# Designing a nanobody against ribonuclease P protein component 4

The target, ribonuclease P protein component 4: MRRNRGKKPEHQIRIAKERILILFDEAAKMVKEDSALANRYVALARKIGMRYNVRLPTNLKRKVCKYCKAFLQPGVTSSVRLKNGCVRVKCFNCNKMIFYPLRQRDK

The starting nanobody: QVQLVESGGGLVQAGGSLRLSCAASGSIDNIIDMGWYRQAPGKQRELVATIIGGDLPLYADSVKGRFTISRDNAKNTVYLQMNSLKPEDTAVYYCRHRVERGYGTYDYWGQGTQVTVSS

Predicted starting complex, target first:
Amino acid sequence: MRRNRGKKPEHQIRIAKERILILFDEAAKMVKEDSALANRYVALARKIGMRYNVRLPTNLKRKVCKYCKAFLQPGVTSSVRLKNGCVRVKCFNCNKMIFYPLRQRDK
Amino acid sequence: QVQLVESGGGLVQAGGSLRLSCAASGSIDNIIDMGWYRQAPGKQRELVATIIGGDLPLYADSVKGRFTISRDNAKNTVYLQMNSLKPEDTAVYYCRHRVERGYGTYDYWGQGTQVTVSS
């Protein structure tokens, strides 16, 4: 349930962004030893983003499975390959595939 | 406005090495990916190497083990170290950055630098 909409002090937004980055860094450090804890760190980062209306930059959004919300670390909780001009990511938690195109439409 | 300037291309004998540089100017809030593409005469432009999110390098199969992509955040520069070069690596190499600035997503390309590998 959301309570404080509208004006967020710039200081609170700056702190929220810093906390999100720290949580993603901590998730990366922990994921090999405890993937469930890594998932909880990124879930908290996502909650902070929602609370303070801070949009995750694309590079962090891509480190979370869009289907099951697990933290994606290549070689640990995901596999990443290049195929047909796309980055293909397989989430090992839910076994679904995520595609990120790299090819630019020709003009 | 972001501008990309490549350097480091040239003529080299097979088995040799070259290091390409791509200097970026301008304001960048977040990196989506940055990398190198190449185009040989009569062929389609192809991905060589890319850094996803500024920290995950990926390589085309044809260059794995021979090429290394890296970045220098202090100089806002992306490098491609090319070792064990083959005549098949001959192409114009283009630097590409996809970035977020404010609320927009932008796709920037360099002008290209020629790499020629003689047998």

The site spans a helical stretch of the target (Thr58, Asn59, Arg62, Lys63), a hydrophobic patch on its strands (Val80, Leu82, Val87, Tyr100) and neighboring loop residues, including Pro74 and Leu102. All structures and effects described here come from computation, and none was measured experimentally.

Numbering is sequential along each chain and follows no antibody scheme. Every substitution is in the binder, and each design is built on and compared with the current lead, initially the starting nanobody.

## CDR2 and the target's strands

What happens with Ile52 to Phe in CDR2 and Arg96 to Ile in CDR3? Predicted binding is improved, and this design becomes the current lead. Ile52 packed only against target Val87, whereas the larger ring also reaches target Arg62, Tyr100 and Leu102. Ile96 gives up arginine's hydrogen bonds to target Leu102 and Gln104. Fuller packing is the likelier source of the gain, although neither substitution is tested alone.

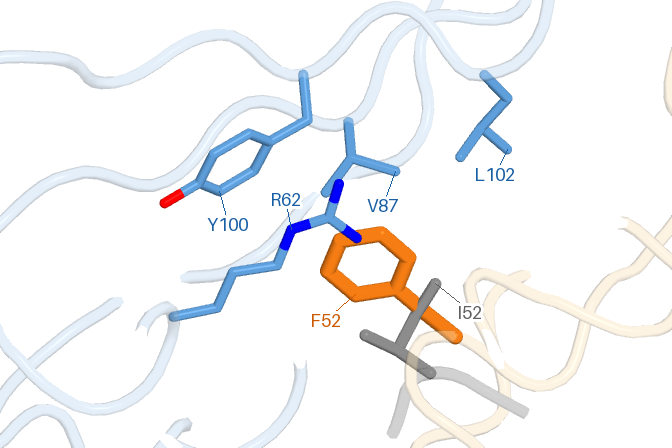
Ile52 to Phe beside target Arg62, Val87, Tyr100 and Leu102, with the old side chain gray, the new one orange and target residues blue. The close-ups each come from a single predicted structure, whose polar contacts are dashed; the discussion ignores those that don't recur across predictions.

How do Asp55 to Lys in CDR2 and Asp107 to Gly in CDR3 fare? Computed binding goes down sharply. The aspartates lose their salt bridges to target Lys63 and Arg103, respectively, and the pose shifts, although Gly107 makes a backbone hydrogen bond with target Arg105. Making the binder more positive probably suits this basic surface poorly.

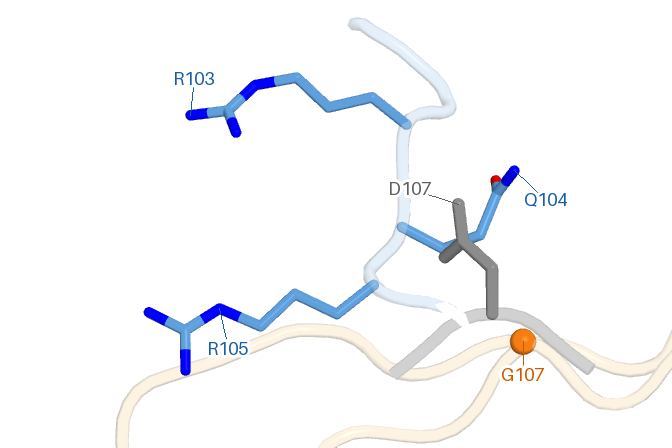
Asp107 to Gly with target Arg103, Gln104 and Arg105.

What follows from Leu56 to Glu in CDR2 and Arg98 to Glu in CDR3? The design comes out far behind in the prediction, with no reliable placement on the target. Leu56 lay against target Pro74 and Val80, and Arg98 against target Leu102. Even on a basic protein, carboxylates are likely to be costly beside nonpolar residues.

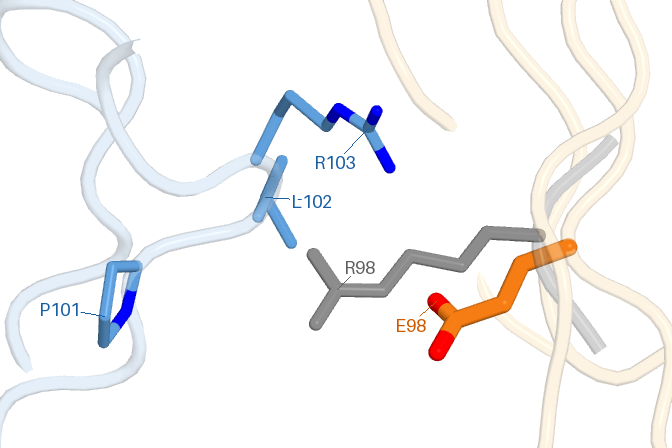
Arg98 to Glu, overlaid on the lead's pose, near target Pro101, Leu102 and Arg103.

What about Leu56 to Tyr with Glu100 to Asp in CDR3? This is expected to be a weaker binder. Tyr56 still covers target Pro74 and Val80, and the shorter Asp100 still hydrogen-bonds to target Thr58. Binder Asp33 trades packing on target Leu102 for a salt bridge with target Arg62. These contacts do not explain the decline.

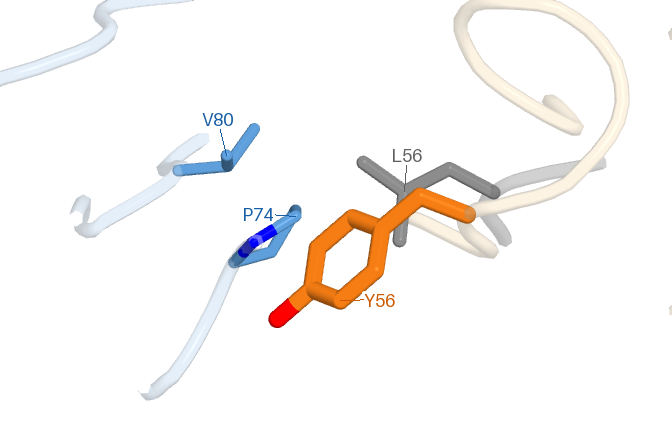
Leu56 to Tyr with target Pro74 and Val80.

How does the prediction respond to Phe52 to Arg and Leu58 to Phe, both in CDR2? The pair is computed to be highly unfavorable, and no dependable complex emerges. Both original residues touched target Val87, with Leu58 also covering target Val80 and Leu82. Arginine would bring positive charge near target Arg62, while the new ring may crowd the strands.

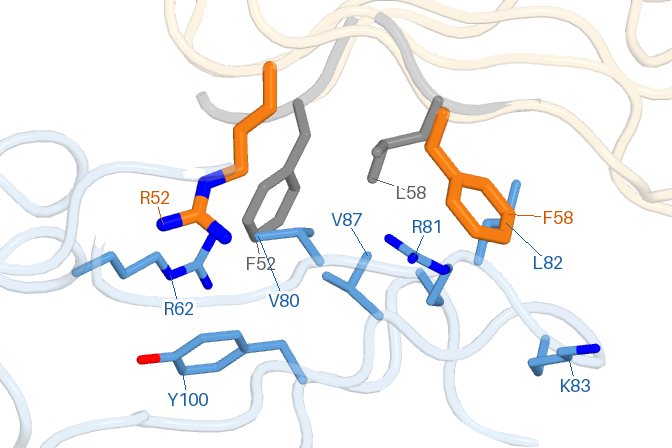
Phe52 to Arg and Leu58 to Phe, overlaid on the lead's pose, near target Arg62, Val80, Leu82 and Val87.

## The helical edge

What is the effect of Gly53 to Asn and Tyr59 to Phe in CDR2? The design comes out ahead in the prediction and becomes the current lead. Gly53 only grazed target Asn59, but asparagine packs against target Asn59 and Arg62, hydrogen-bonding to the backbone of the first and also to the second. Binder Asp33 forms a salt bridge with that arginine too. Either ring at binder position 59 merely brushes target Leu82, so the new amide probably matters more.

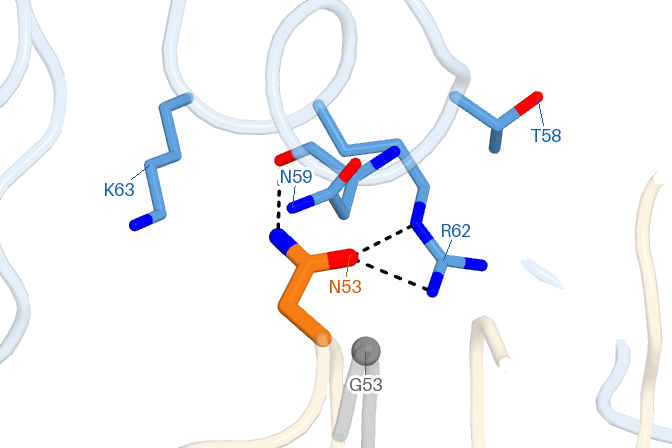
Gly53 to Asn with target Thr58, Asn59, Arg62 and Lys63.

What if Asn53 to Gly is combined with Glu100 to Asp? Predicted binding is greatly reduced. Glycine surrenders the hydrogen bonds and packing at target Asn59 and Arg62, while Asp100 keeps its hydrogen bonds to target Thr58 but packs less. This fits a useful role for Asn53, though Asp100 has now appeared in two weaker predictions and may share responsibility.

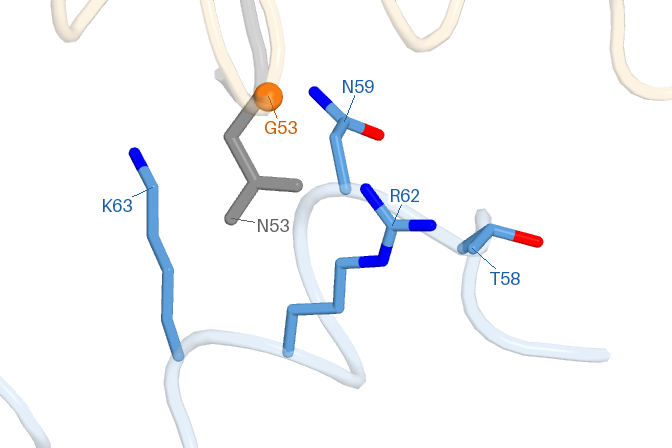
Asn53 to Gly with target Thr58, Asn59, Arg62 and Lys63.

Where do Ile32 to Val in CDR1 and Phe59 to Leu leave the design? Predicted binding is essentially unchanged, so the current lead stays. Valine preserves the packing against target Thr58, and leucine, like the ring it replaces, hardly reaches target Leu82. Binder Asp55 loses its salt bridge to target Lys63 at no evident cost.

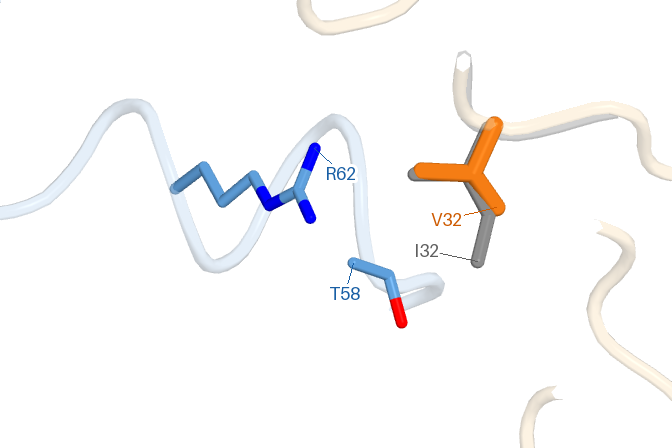
Ile32 to Val with target Thr58 and Arg62.

How do Asn53 to Arg and Ile96 to Tyr perform? A much weaker binder is expected, and its position on the target is uncertain. A long, positive side chain replaces the amide that fitted against target Asn59 and Arg62, plausibly causing crowding and repulsion. Ile96 only skimmed target Leu102 and Arg103, and tyrosine's contribution there cannot be separated.

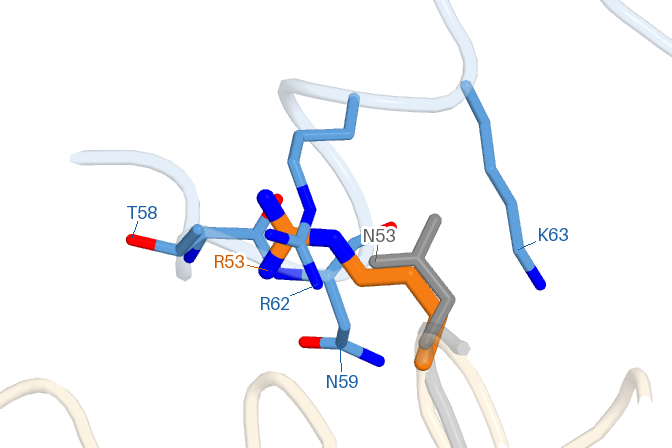
Asn53 to Arg, overlaid on the lead's pose, near target Asn59, Arg62 and Lys63.

## CDR1 and target Arg62

What comes of Asp33 to Val in CDR1 and Arg98 to Val? Computed binding goes down. Arg98 no longer sits near the like charge of target Arg62, but its hydrogen bond to the target Pro101 backbone disappears, as does Asp33's salt bridge with Arg62. Both valines rest on target Leu102 in a shifted pose, which apparently does not compensate for the lost polar contacts.

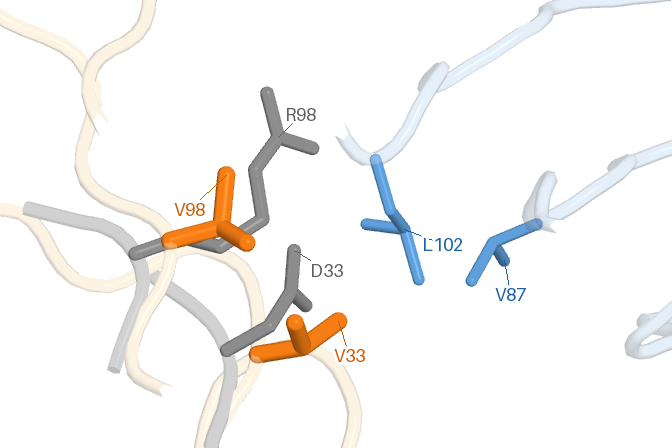
Asp33 to Val and Arg98 to Val near target Val87 and Leu102, with the old binder overlaid on the new pose.

What do Asp33 to Ser and Leu58 to Thr do? They are computed to be strongly unfavorable, leaving the binding mode unresolved. Serine cannot supply a salt bridge to target Arg62, and the small, polar threonine would cover target Val80, Leu82 and Val87 less well than leucine. Either loss could be responsible.

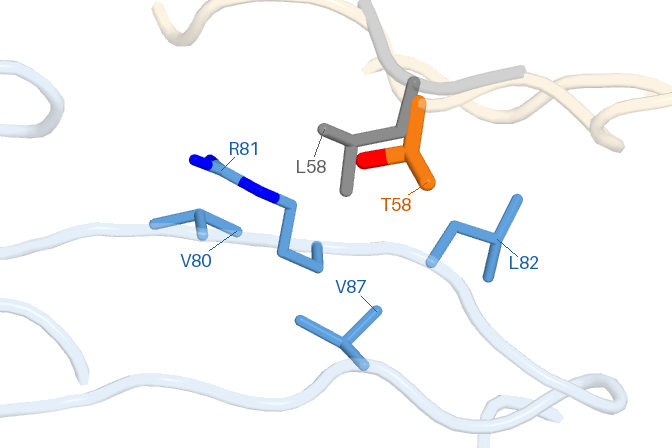
Leu58 to Thr, overlaid on the lead's pose, near target Val80, Leu82 and Val87.

What results from Ile32 to Leu and Asp107 to Ser? The design comes out about level in the prediction and is not kept. Leu32 packs against target Arg62 and Tyr100 instead of Thr58. Ser107 still touches target Gln104 but drops aspartate's hydrogen bond to its backbone. Both positions seem to allow some variation.

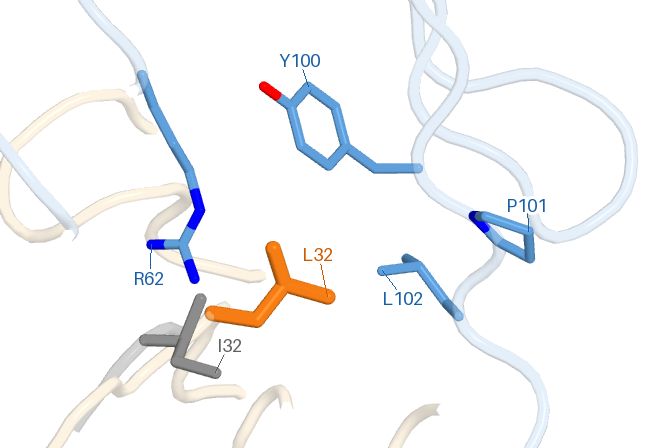
Ile32 to Leu near target Arg62 and Tyr100, with the old binder overlaid on the new pose.

And Asp33 to Glu with Asp107 to Gln? Predicted binding is severely reduced, with no trustworthy pose. Glutamate keeps the charge that paired with target Arg62 but carries it one carbon farther out, perhaps spoiling the geometry. Since serine was tolerated beside target Gln104, position 33 is the stronger suspect, although glutamine's extra length could also matter.

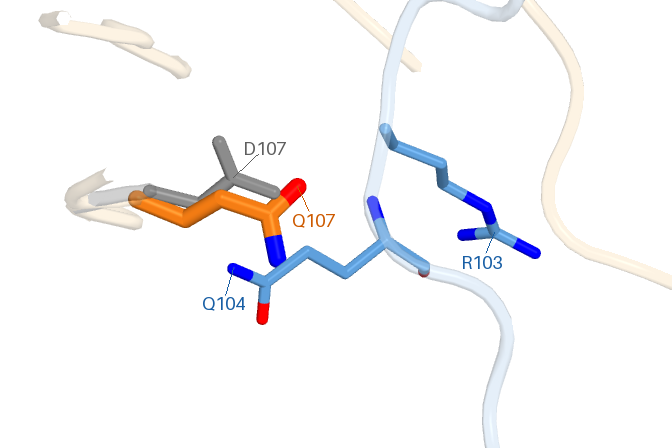
Asp107 to Gln, overlaid on the lead's pose, near target Arg103 and Gln104.

## The Leu102 loop and the surrounding site

How does the design do with Asp55 to Thr and Ile96 to Arg? It is expected to be a stronger binder and becomes the current lead. Thr55 gives up the salt bridge to target Lys63 and makes no lasting contact. Arg96, the starting residue, reaches farther than isoleucine and restores a hydrogen bond to the target Leu102 backbone, as does binder framework Tyr37. Anchoring this loop seems to outweigh the lost ion pair.

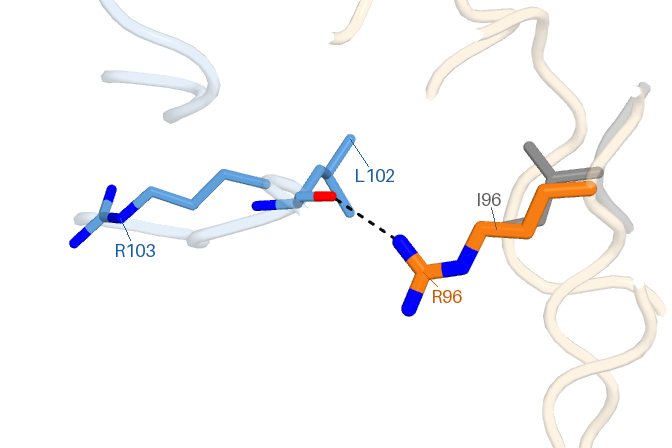
Ile96 to Arg with target Leu102 and Arg103.

What happens with Asp33 to Tyr and Phe52 to Tyr? The design falls far behind in the prediction and finds no convincing placement. Tyr33 replaces the charged partner of target Arg62 with a bulky ring. Tyr52 adds a hydroxyl where phenylalanine nestled among target Arg62, Val80, Val87 and Tyr100, and it may lack room or a hydrogen-bonding partner.

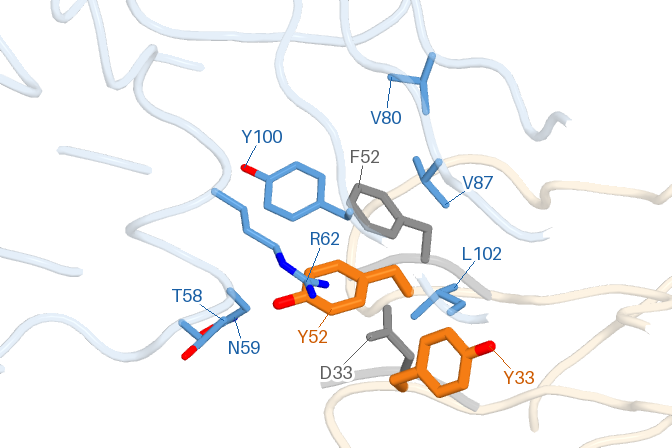
Asp33 to Tyr and Phe52 to Tyr, overlaid on the lead's pose, near target Arg62, Val80, Val87 and Tyr100.

What is the effect of Asn30 to Thr in CDR1 and Arg98 to Tyr? Computed binding holds roughly steady, and the current lead remains. Asn30 had no persistent contact, and threonine only brushes target Asn59. Tyr98 removes the like-charge pairing with target Arg62 but no longer packs on target Leu102, whose hydrogen bond from binder Arg96 also disappears. Gains and losses may cancel.

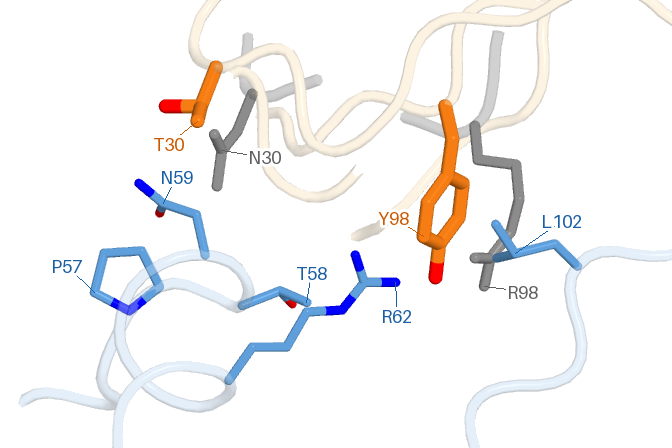
Asn30 to Thr and Arg98 to Tyr with target Asn59, Arg62 and Leu102.

How do Asn53 to Phe and Leu58 to Ala fare? Computed binding drops steeply, and the complex cannot be modelled with confidence. Phenylalanine's side chain cannot hydrogen-bond to the target Asn59 backbone, and alanine would leave target Val80, Leu82 and Val87 largely uncovered, so both may contribute.

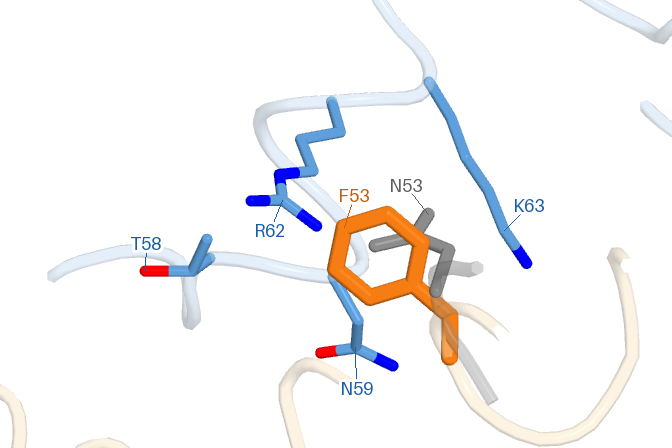
Asn53 to Phe, overlaid on the lead's pose, near target Asn59 and Arg62.

What about Leu58 to Trp with Arg98 to Ile? This is expected to be a far weaker binder, again without a settled pose. Tryptophan may be too large for leucine's place against target Val80, Leu82 and Val87. Isoleucine replaces an arginine that packed on target Leu102, but designs with valine or tyrosine there kept a pose, pointing tentatively to position 58.

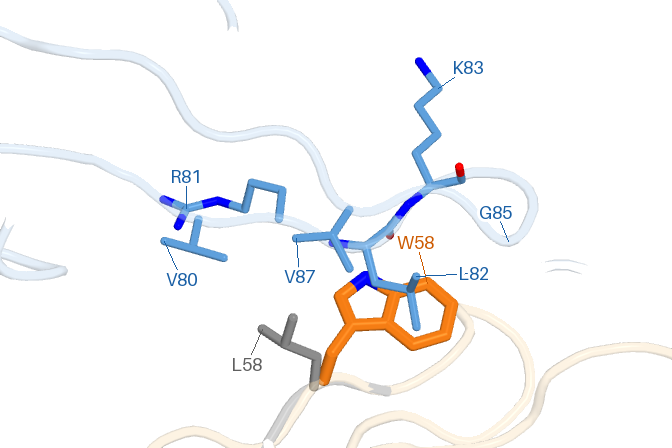
Leu58 to Trp, overlaid on the lead's pose, near target Val80, Leu82, Gly85 and Val87.

Where do Ile32 to Val and Tyr103 to Phe in CDR3 leave things? Predicted binding is about the same, and neither substitution is carried forward. Valine again packs against target Thr58. Without the hydroxyl, the ring's contact with target Arg55 becomes marginal, at little apparent cost.

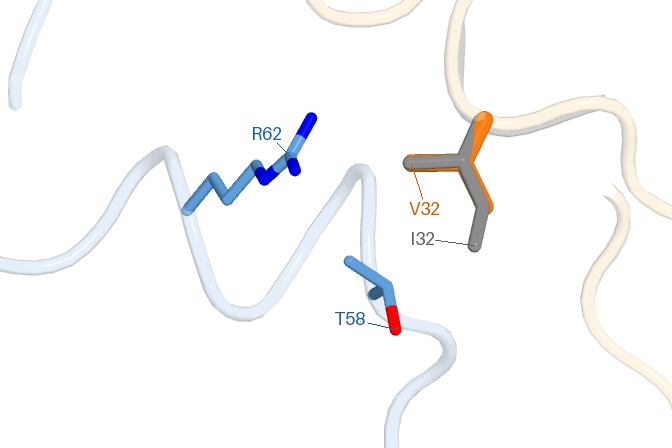
Ile32 to Val with target Thr58 and Arg62.

## The whole interface

The best design carries Ile52 to Phe, Gly53 to Asn, Asp55 to Thr and Tyr59 to Phe, with Arg96 restored. It comes out far ahead of the starting nanobody in the prediction, and its interface is modelled with confidence.

Its sequence: QVQLVESGGGLVQAGGSLRLSCAASGSIDNIIDMGWYRQAPGKQRELVATIFNGTLPLFADSVKGRFTISRDNAKNTVYLQMNSLKPEDTAVYYCRHRVERGYGTYDYWGQGTQVTVSS

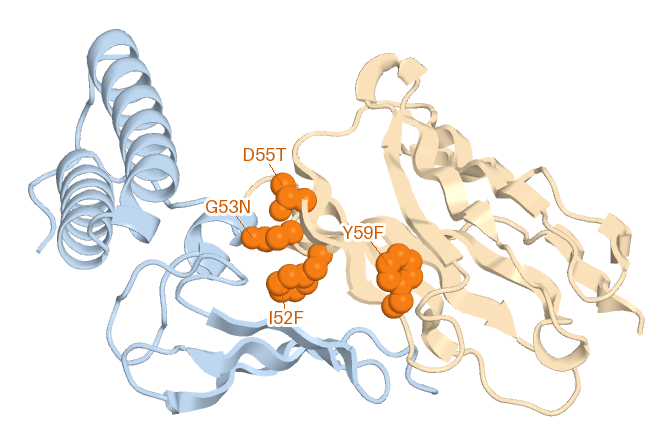
The whole final complex, with the target pale blue, the binder pale orange and side chains that differ from the start as orange spheres.

Because substitutions came in pairs, preferences at individual positions remain inferences. The predictions favor a closely fitted hydrophobic center, with binder Phe52, Leu56 and Leu58 covering the target's strands and Pro74. Around it they favor precise polar contacts: a short acid at binder position 33 for target Arg62, a small amide at 53 for target Asn59, glutamate at 100 for target Thr58, and Arg96 with Tyr37 for the target Leu102 backbone.

Binder positions 30, 32, 59 and 103 appear to accept conservative changes, and the salt bridge from position 55 looks dispensable. The predictions argue against enlarging or shrinking Leu58, putting charged or hydroxyl-bearing side chains in the hydrophobic center, replacing Asp33, and bringing new positive charge toward target Arg62 and Lys63.